# A helical minibinder against a DUF4164 family protein

The starting design is a 65-residue minibinder whose two helices, joined by a short loop, lie along the helices of a DUF4164 family protein from unclassified Acidobacteriota.

Target sequence: MDESTTPTVEMSLAALSEAVGRASQDLSAVRSTLDLARADIAARNTSLGRDVVREAERAIDHLRRADEALRDVLKDLATRD

Starting binder sequence: MSRRKSYREELVEIMETILKEIIEELERVQKLLKKNNDNEYIKNVIILTDIAIRRMKRRIRSLRA

Modelled complex:
């Protein structure tokens, strides 16, 4: 058996692509639902809610950028196909 | 952008890092929403977030095995 390192990488890429795609789908659902909750909390206009709104907005933006990074890697994988 | 010898290994590491960052952010969001859990939208986000976190942790474990 050669010390070729490819067998593990072969399985990992397929599993990684599927896992990342599903994570992106879950992330999109969470971002959409979180934005609705953010808007509802913002409409209540309470001082406690103001902190929650700010943190939710930061989280939504961070999750969106992470999703874009995931999609860029998936694109790179598809291009190398 | 130059690629190292183990191109696929580098991609796995990048993906794992991104997934871990997502998990950390989702856990932070969940804690925040639980402190303000007083309507259906917040309840739905808490449930969806918990499911997503568990799925992502399982996938990371699968990548490392």
């Amino acid at each position: 058996m050669d010390e070729s390192t490819t067998p593990t990488v072969e399985m990992s890429l397929a599993a990684l692509s599927e896992a990342v795609g599903r994570a992106s789908q879950d992330l999109s659902a969470v971002r959409s639902t979180l934005d609705l909750a953010r808007a509802d909390i913002a409409a209540r206009n309470t001082s406690l809610g103001r902190d929650v709104v700010r943190e939710a907005e930061r989280a939504i933006d961070h999750l969106r950028r992470a999703d874009e990074a995931l999609r860029d890697v998936l694109k790179d994988l598809a291009t190398r196909d | 952008m130059s690629r190292r010898k183990s191109y696929r290994e580098e991609l796995v590491e990048i993906m794992e890092t991104i997934l871990k960052e997502i998990i950390e952010e989702l856990e932070r969001v969940q804690k925040l929403l639980k402190k303000n859990n007083d309507n259906e939208y917040i309840k739905n986000v808490i449930i969806l977030t918990d499911i997503a976190i568990r799925r992502m942790k399982r996938r990371i474990r699968s990548l490392r095995a």

Binder residues M15, I18, I22, L26 and V29 form a nonpolar stripe on the first helix, and E25 makes a hydrogen bond to target H62. In the binder's loop, D38 pairs with target R44, while on its second helix R55 pairs with target D26.

All structures and outcomes here come from computation, not from experiment. Each candidate is made by substitution in the running best binder and is judged against it.

## The second helix

The L48T mutation is predicted to boost affinity for the target. Leucine rests against target T33, whereas threonine meets both T33 and V30. Since the shorter side chain fares better, leucine may be too bulky for this spot. The candidate becomes the running best.

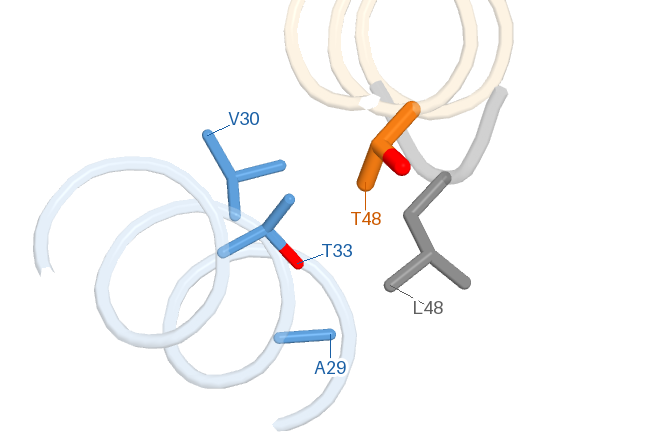
L48T beside target A29, V30 and T33, with the old side chain in gray, the new one in orange and target residues in blue. These views use one predicted model apiece and draw its polar contacts as dashes; the text goes by what most predictions agree on, which may be fewer bonds.

Adding S62A to the binder should leave binding about the same. Serine and alanine alike only graze target M11, so the hydroxyl probably contributes little. Elsewhere, binder T48 picks up target A29, and binder N39 loses target R44. The substitution is not kept.

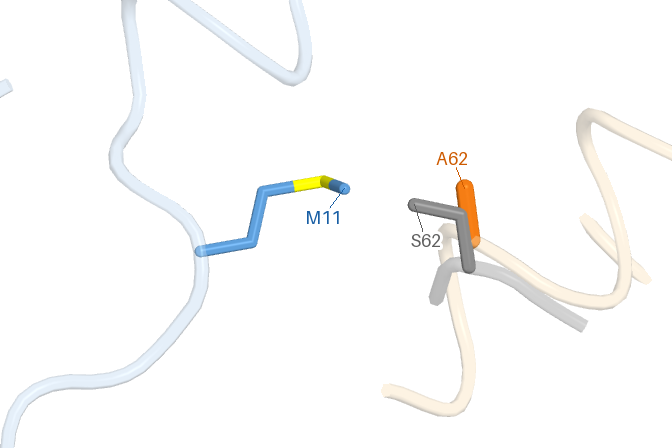
S62A beside target M11.

## Along the first helix

For binding to the target, I14R is predicted to be highly beneficial. Isoleucine hardly reaches target V73, but arginine lies against it and forms a salt bridge with target D76. Arginine's nonpolar stem and charged tip plausibly suit a site where a hydrophobic patch borders an acid. R14 joins T48 in the running best.

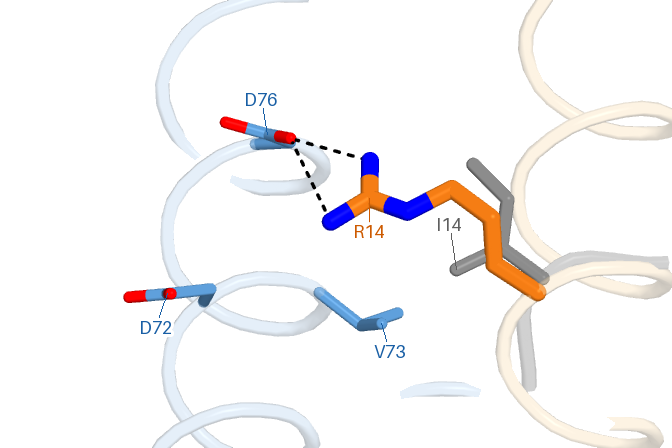
I14R with target D72, V73 and D76.

The N36Y variant's modelled binding underperforms the running best. Near the binder's loop, asparagine touches target V52. Tyrosine extends to target I41, L48 and G49 as well and hydrogen bonds to target T46, while binder D38 gains a salt bridge to target R44 and binder Y41 loses target L36. These mostly richer contacts do not explain the setback, although placing a hydroxyl in a largely nonpolar site may carry a cost. N36 stays.

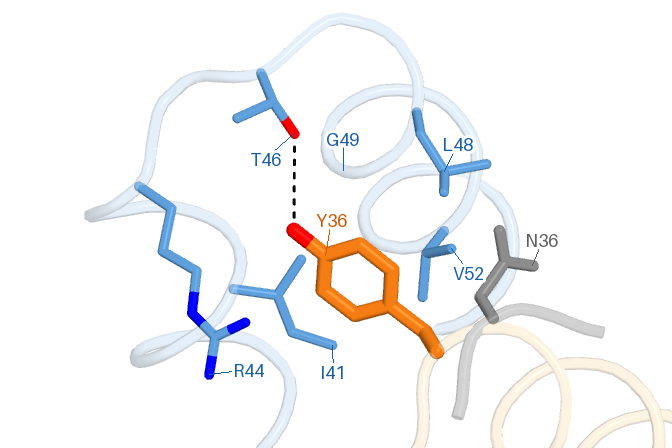
N36Y among target I41, R44, T46, L48, G49 and V52.

## The middle of the interface and its flanks

The variant carrying E25Y, T48V and T49S is expected to bind less tightly than the running best. Tyrosine gives up glutamate's hydrogen bond to target H62 and its contact with target L63, bonding instead to the backbone of target A59. V48 keeps threonine's partners, and S49 settles against target V30. Binder V29 and N36 lose target L34 and V52, respectively. The blame cannot be assigned to any one substitution, and none is kept.

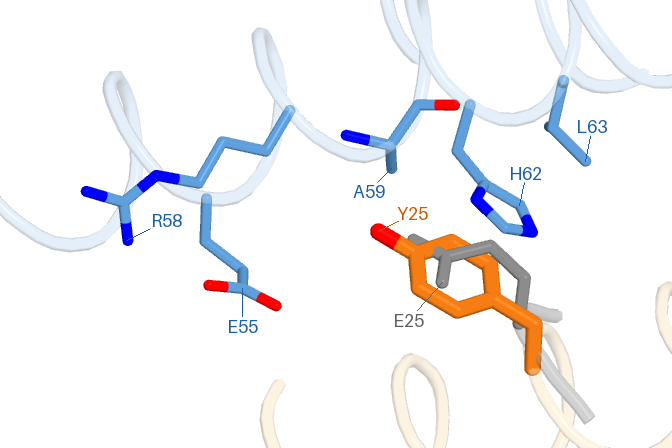
E25Y with target E55, R58, A59, H62 and L63.

The short version for E25Q: much worse predicted binding. Glutamate lies against target A59, H62 and L63 and hydrogen bonds to the histidine, whereas glutamine merely touches H62. The two side chains are nearly the same size, which suggests that the carboxylate matters, perhaps by engaging the histidine and holding the rest of the side chain in place. E25 stays.

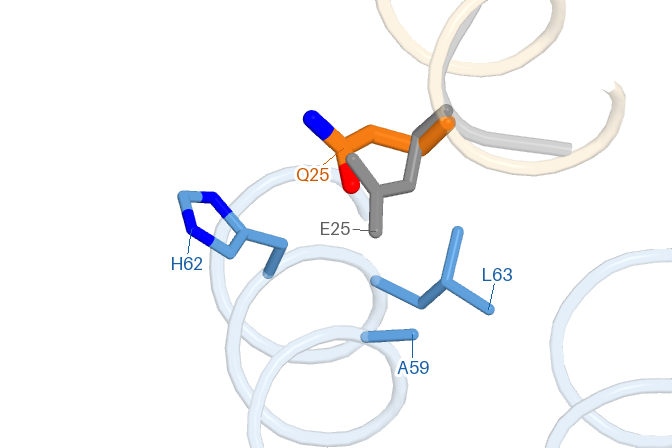
E25Q with target A59, H62 and L63.

Together, the R8G, V12R and I22L mutations compromise computed affinity. G8, like the arginine it replaces, scarcely meets the target, and R12 keeps valine's contact with target L16. L22 adds target H62 and L63 to isoleucine's partners, L27 and A66. Among other shifts, binder N39 loses its hydrogen bond to target D40. Glycine may loosen the helix, or a charge may sit poorly beside target L16, but neither effect is isolated. The candidate is set aside.

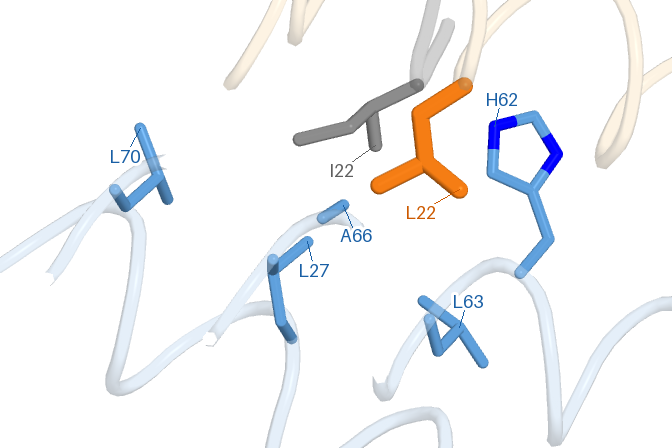
I22L among target L27, H62, L63, A66 and L70.

## Toward the ends of the interface

Adding R8I alone should make little difference to binding. Arginine skims target S12 and L13, and isoleucine makes firmer contact with L13. That nonpolar gain may be offset elsewhere, as binder N36 loses target V52 and binder M56 loses target L27. The running best keeps R8.

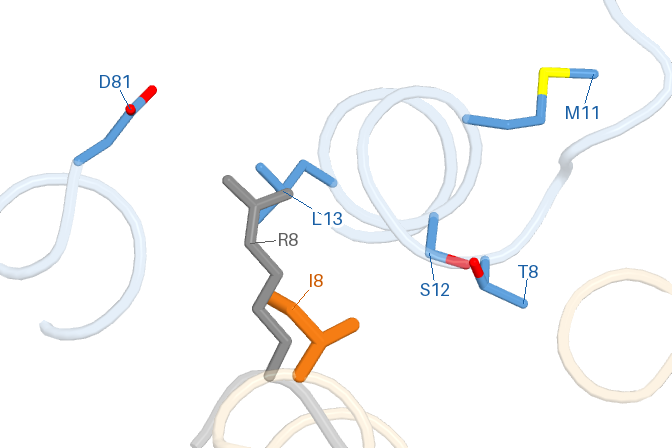
R8I with target T8, M11, S12, L13 and D81.

For predicted binding, the combination of N36F, T48S and M56F is beneficial. Where asparagine touches only target V52, F36 also reaches I41, R44, L48 and G49. It covers much the same patch as tyrosine, without the hydroxyl. S48 gives up threonine's steady contacts with target A29, V30 and T33, while F56 adds target D26 to methionine's partners, A23 and L27. The salt bridge from binder D38 to target R44 also forms.

Filling the patch around binder position 36 is a plausible source of the gain, but the substitutions arrive together and none can take the credit alone. All three enter the running best.

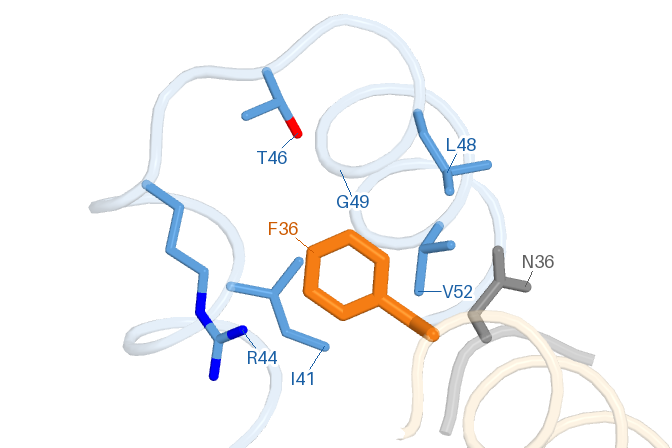
N36F among target I41, R44, T46, L48, G49 and V52.

## The early turns of the first helix

In predicted binding, the L11Y variant falls short of the running best. Leucine sits against target L77. Tyrosine adds target V73 and D76 and hydrogen bonds to the D76 backbone, while binder Y7 loses its own bond to that backbone. The larger ring may therefore be displacing a neighbor's interaction. L11 is retained.

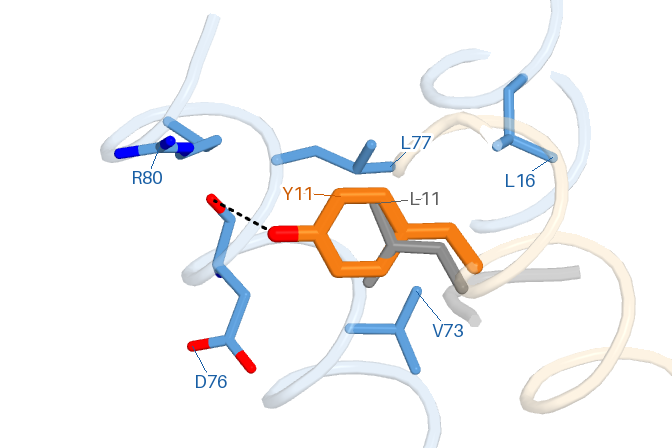
L11Y with target L16, V73, D76, L77 and R80.

The complex between the target and the M15F variant is modelled as tighter than that of the running best. Methionine touches target A19 and V20, and phenylalanine spreads onto L16, A23 and L70 as well. This wholly nonpolar site may prefer a more hydrophobic, less flexible side chain than methionine. F15 is carried forward.

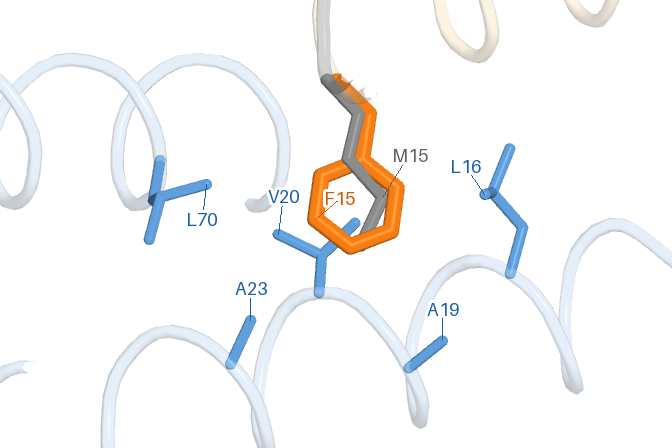
M15F among target L16, A19, V20, A23 and L70.

In short, Y7K brings no expected change in binding. Lysine preserves tyrosine's hydrogen bond to the backbone of target D76 and adds one to target T79, while binder L11 gains target V73. This edge position seems to accept quite different hydrogen bond donors. Y7 stays.

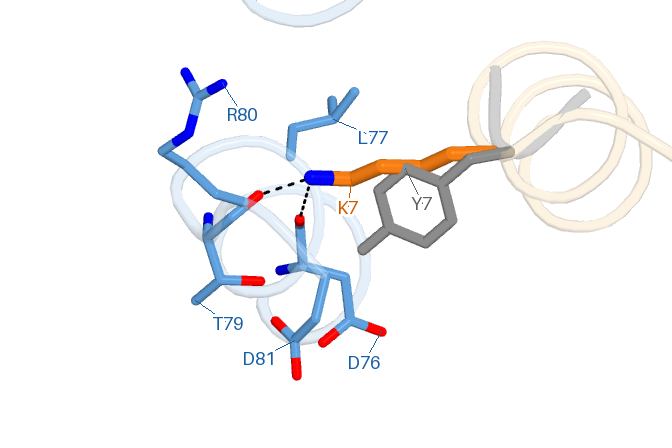
Y7K with target D76, L77, T79, R80 and D81.

## Across both helices and the loop

The S48T mutation is predicted to leave affinity about where it is. Serine only brushes target T33, and threonine restores a steady contact there to no clear benefit. Taken with L48T, this suggests that a small side chain matters more here than any particular contact. The running best keeps S48.

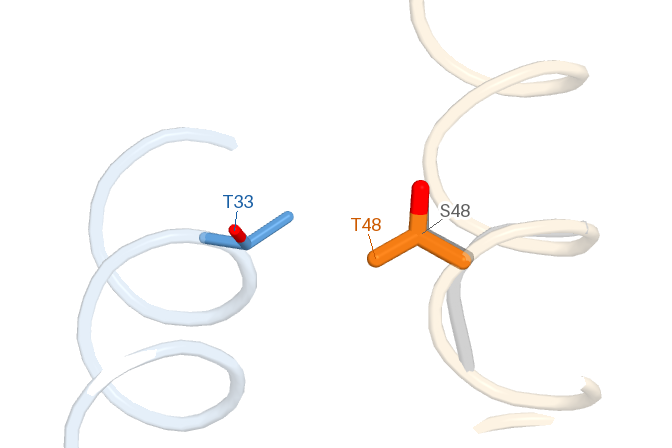
S48T beside target T33.

Introducing F15V should make binding no different. Valine keeps target V20 and gains V73 but gives up L16, A19, A23 and L70, and binder R8 loses its salt bridge with target E10. The ring's broad reach thus appears dispensable, which fits the idea that the site favors a hydrophobic side chain of limited flexibility. F15 remains.

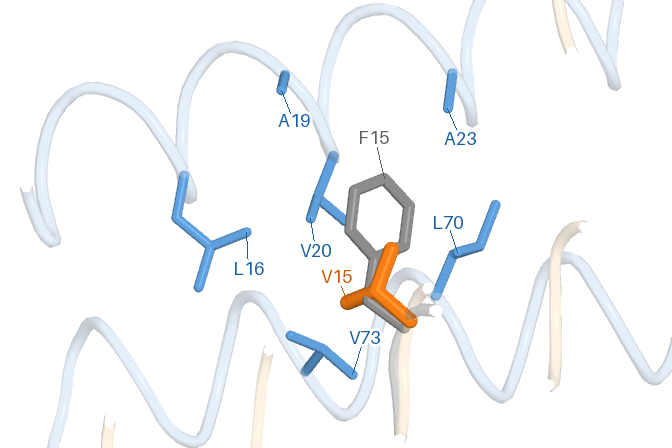
F15V among target L16, A19, V20, A23, L70 and V73.

For computed binding, D38E is inconsequential. Either acid forms a salt bridge from the binder's loop to target R44, so the loop can probably accommodate the extra methylene. Far away, binder Y7 gains contact with target R80. D38 is retained.

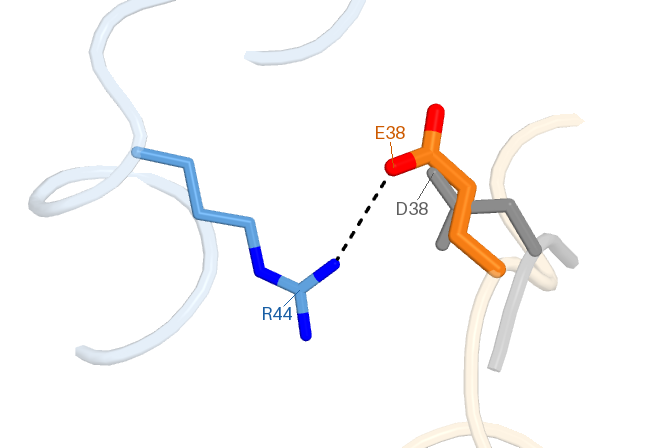
D38E beside target R44.

The F56L variant's predicted binding parallels the running best. Leucine loses target D26 but holds A23 and L27, and contacts elsewhere shift in both directions. Covering those nonpolar residues seems to be enough, with or without an aromatic ring. F56 stays.

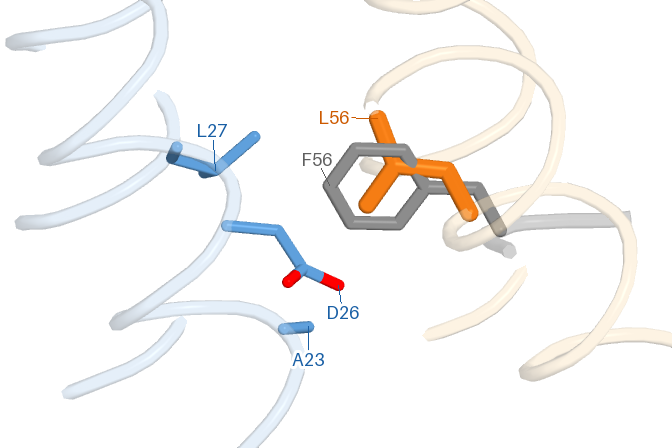
F56L with target A23, D26 and L27.

## The interface as a whole

The best design overall is the candidate that introduces M15F. It differs from the start by I14R, M15F, N36F, L48S and M56F. It is predicted to bind far better than the starting design, and its interface is modelled with confidence.

Final binder sequence: MSRRKSYREELVERFETILKEIIEELERVQKLLKKFNDNEYIKNVIISTDIAIRRFKRRIRSLRA

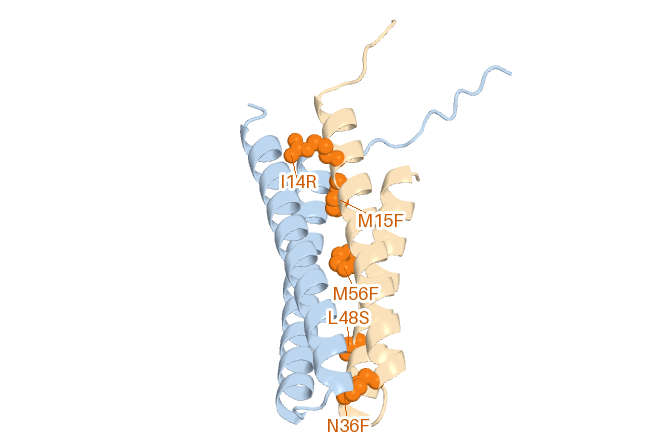
The final complex, with the target in pale blue, the binder in pale orange and the side chains that differ from the start as orange spheres.

The predictions favor a binder with a nonpolar stripe flanked by well-placed charges. The largest effects belong to arginine at binder position 14, which pairs with target D76, and glutamate at 25, which hydrogen bonds to target H62. Binder L11, I18, I22, L26 and V29 line the stripe, along with position 15, where phenylalanine improves on methionine and valine does about as well as phenylalanine.

Phenylalanines at binder positions 36 and 56 are favored as part of a joint change, and leucine serves equally at 56. Position 48 prefers a small residue such as serine or threonine. Either acid at 38 can meet target R44, and the peripheral positions 7, 8 and 62 tolerate the single substitutions tried.

The predictions argue against glutamine at binder position 25, a return to isoleucine at 14 or leucine at 48, and tyrosine at 11 or 36, where touching more of the target still yields weaker modelled binding.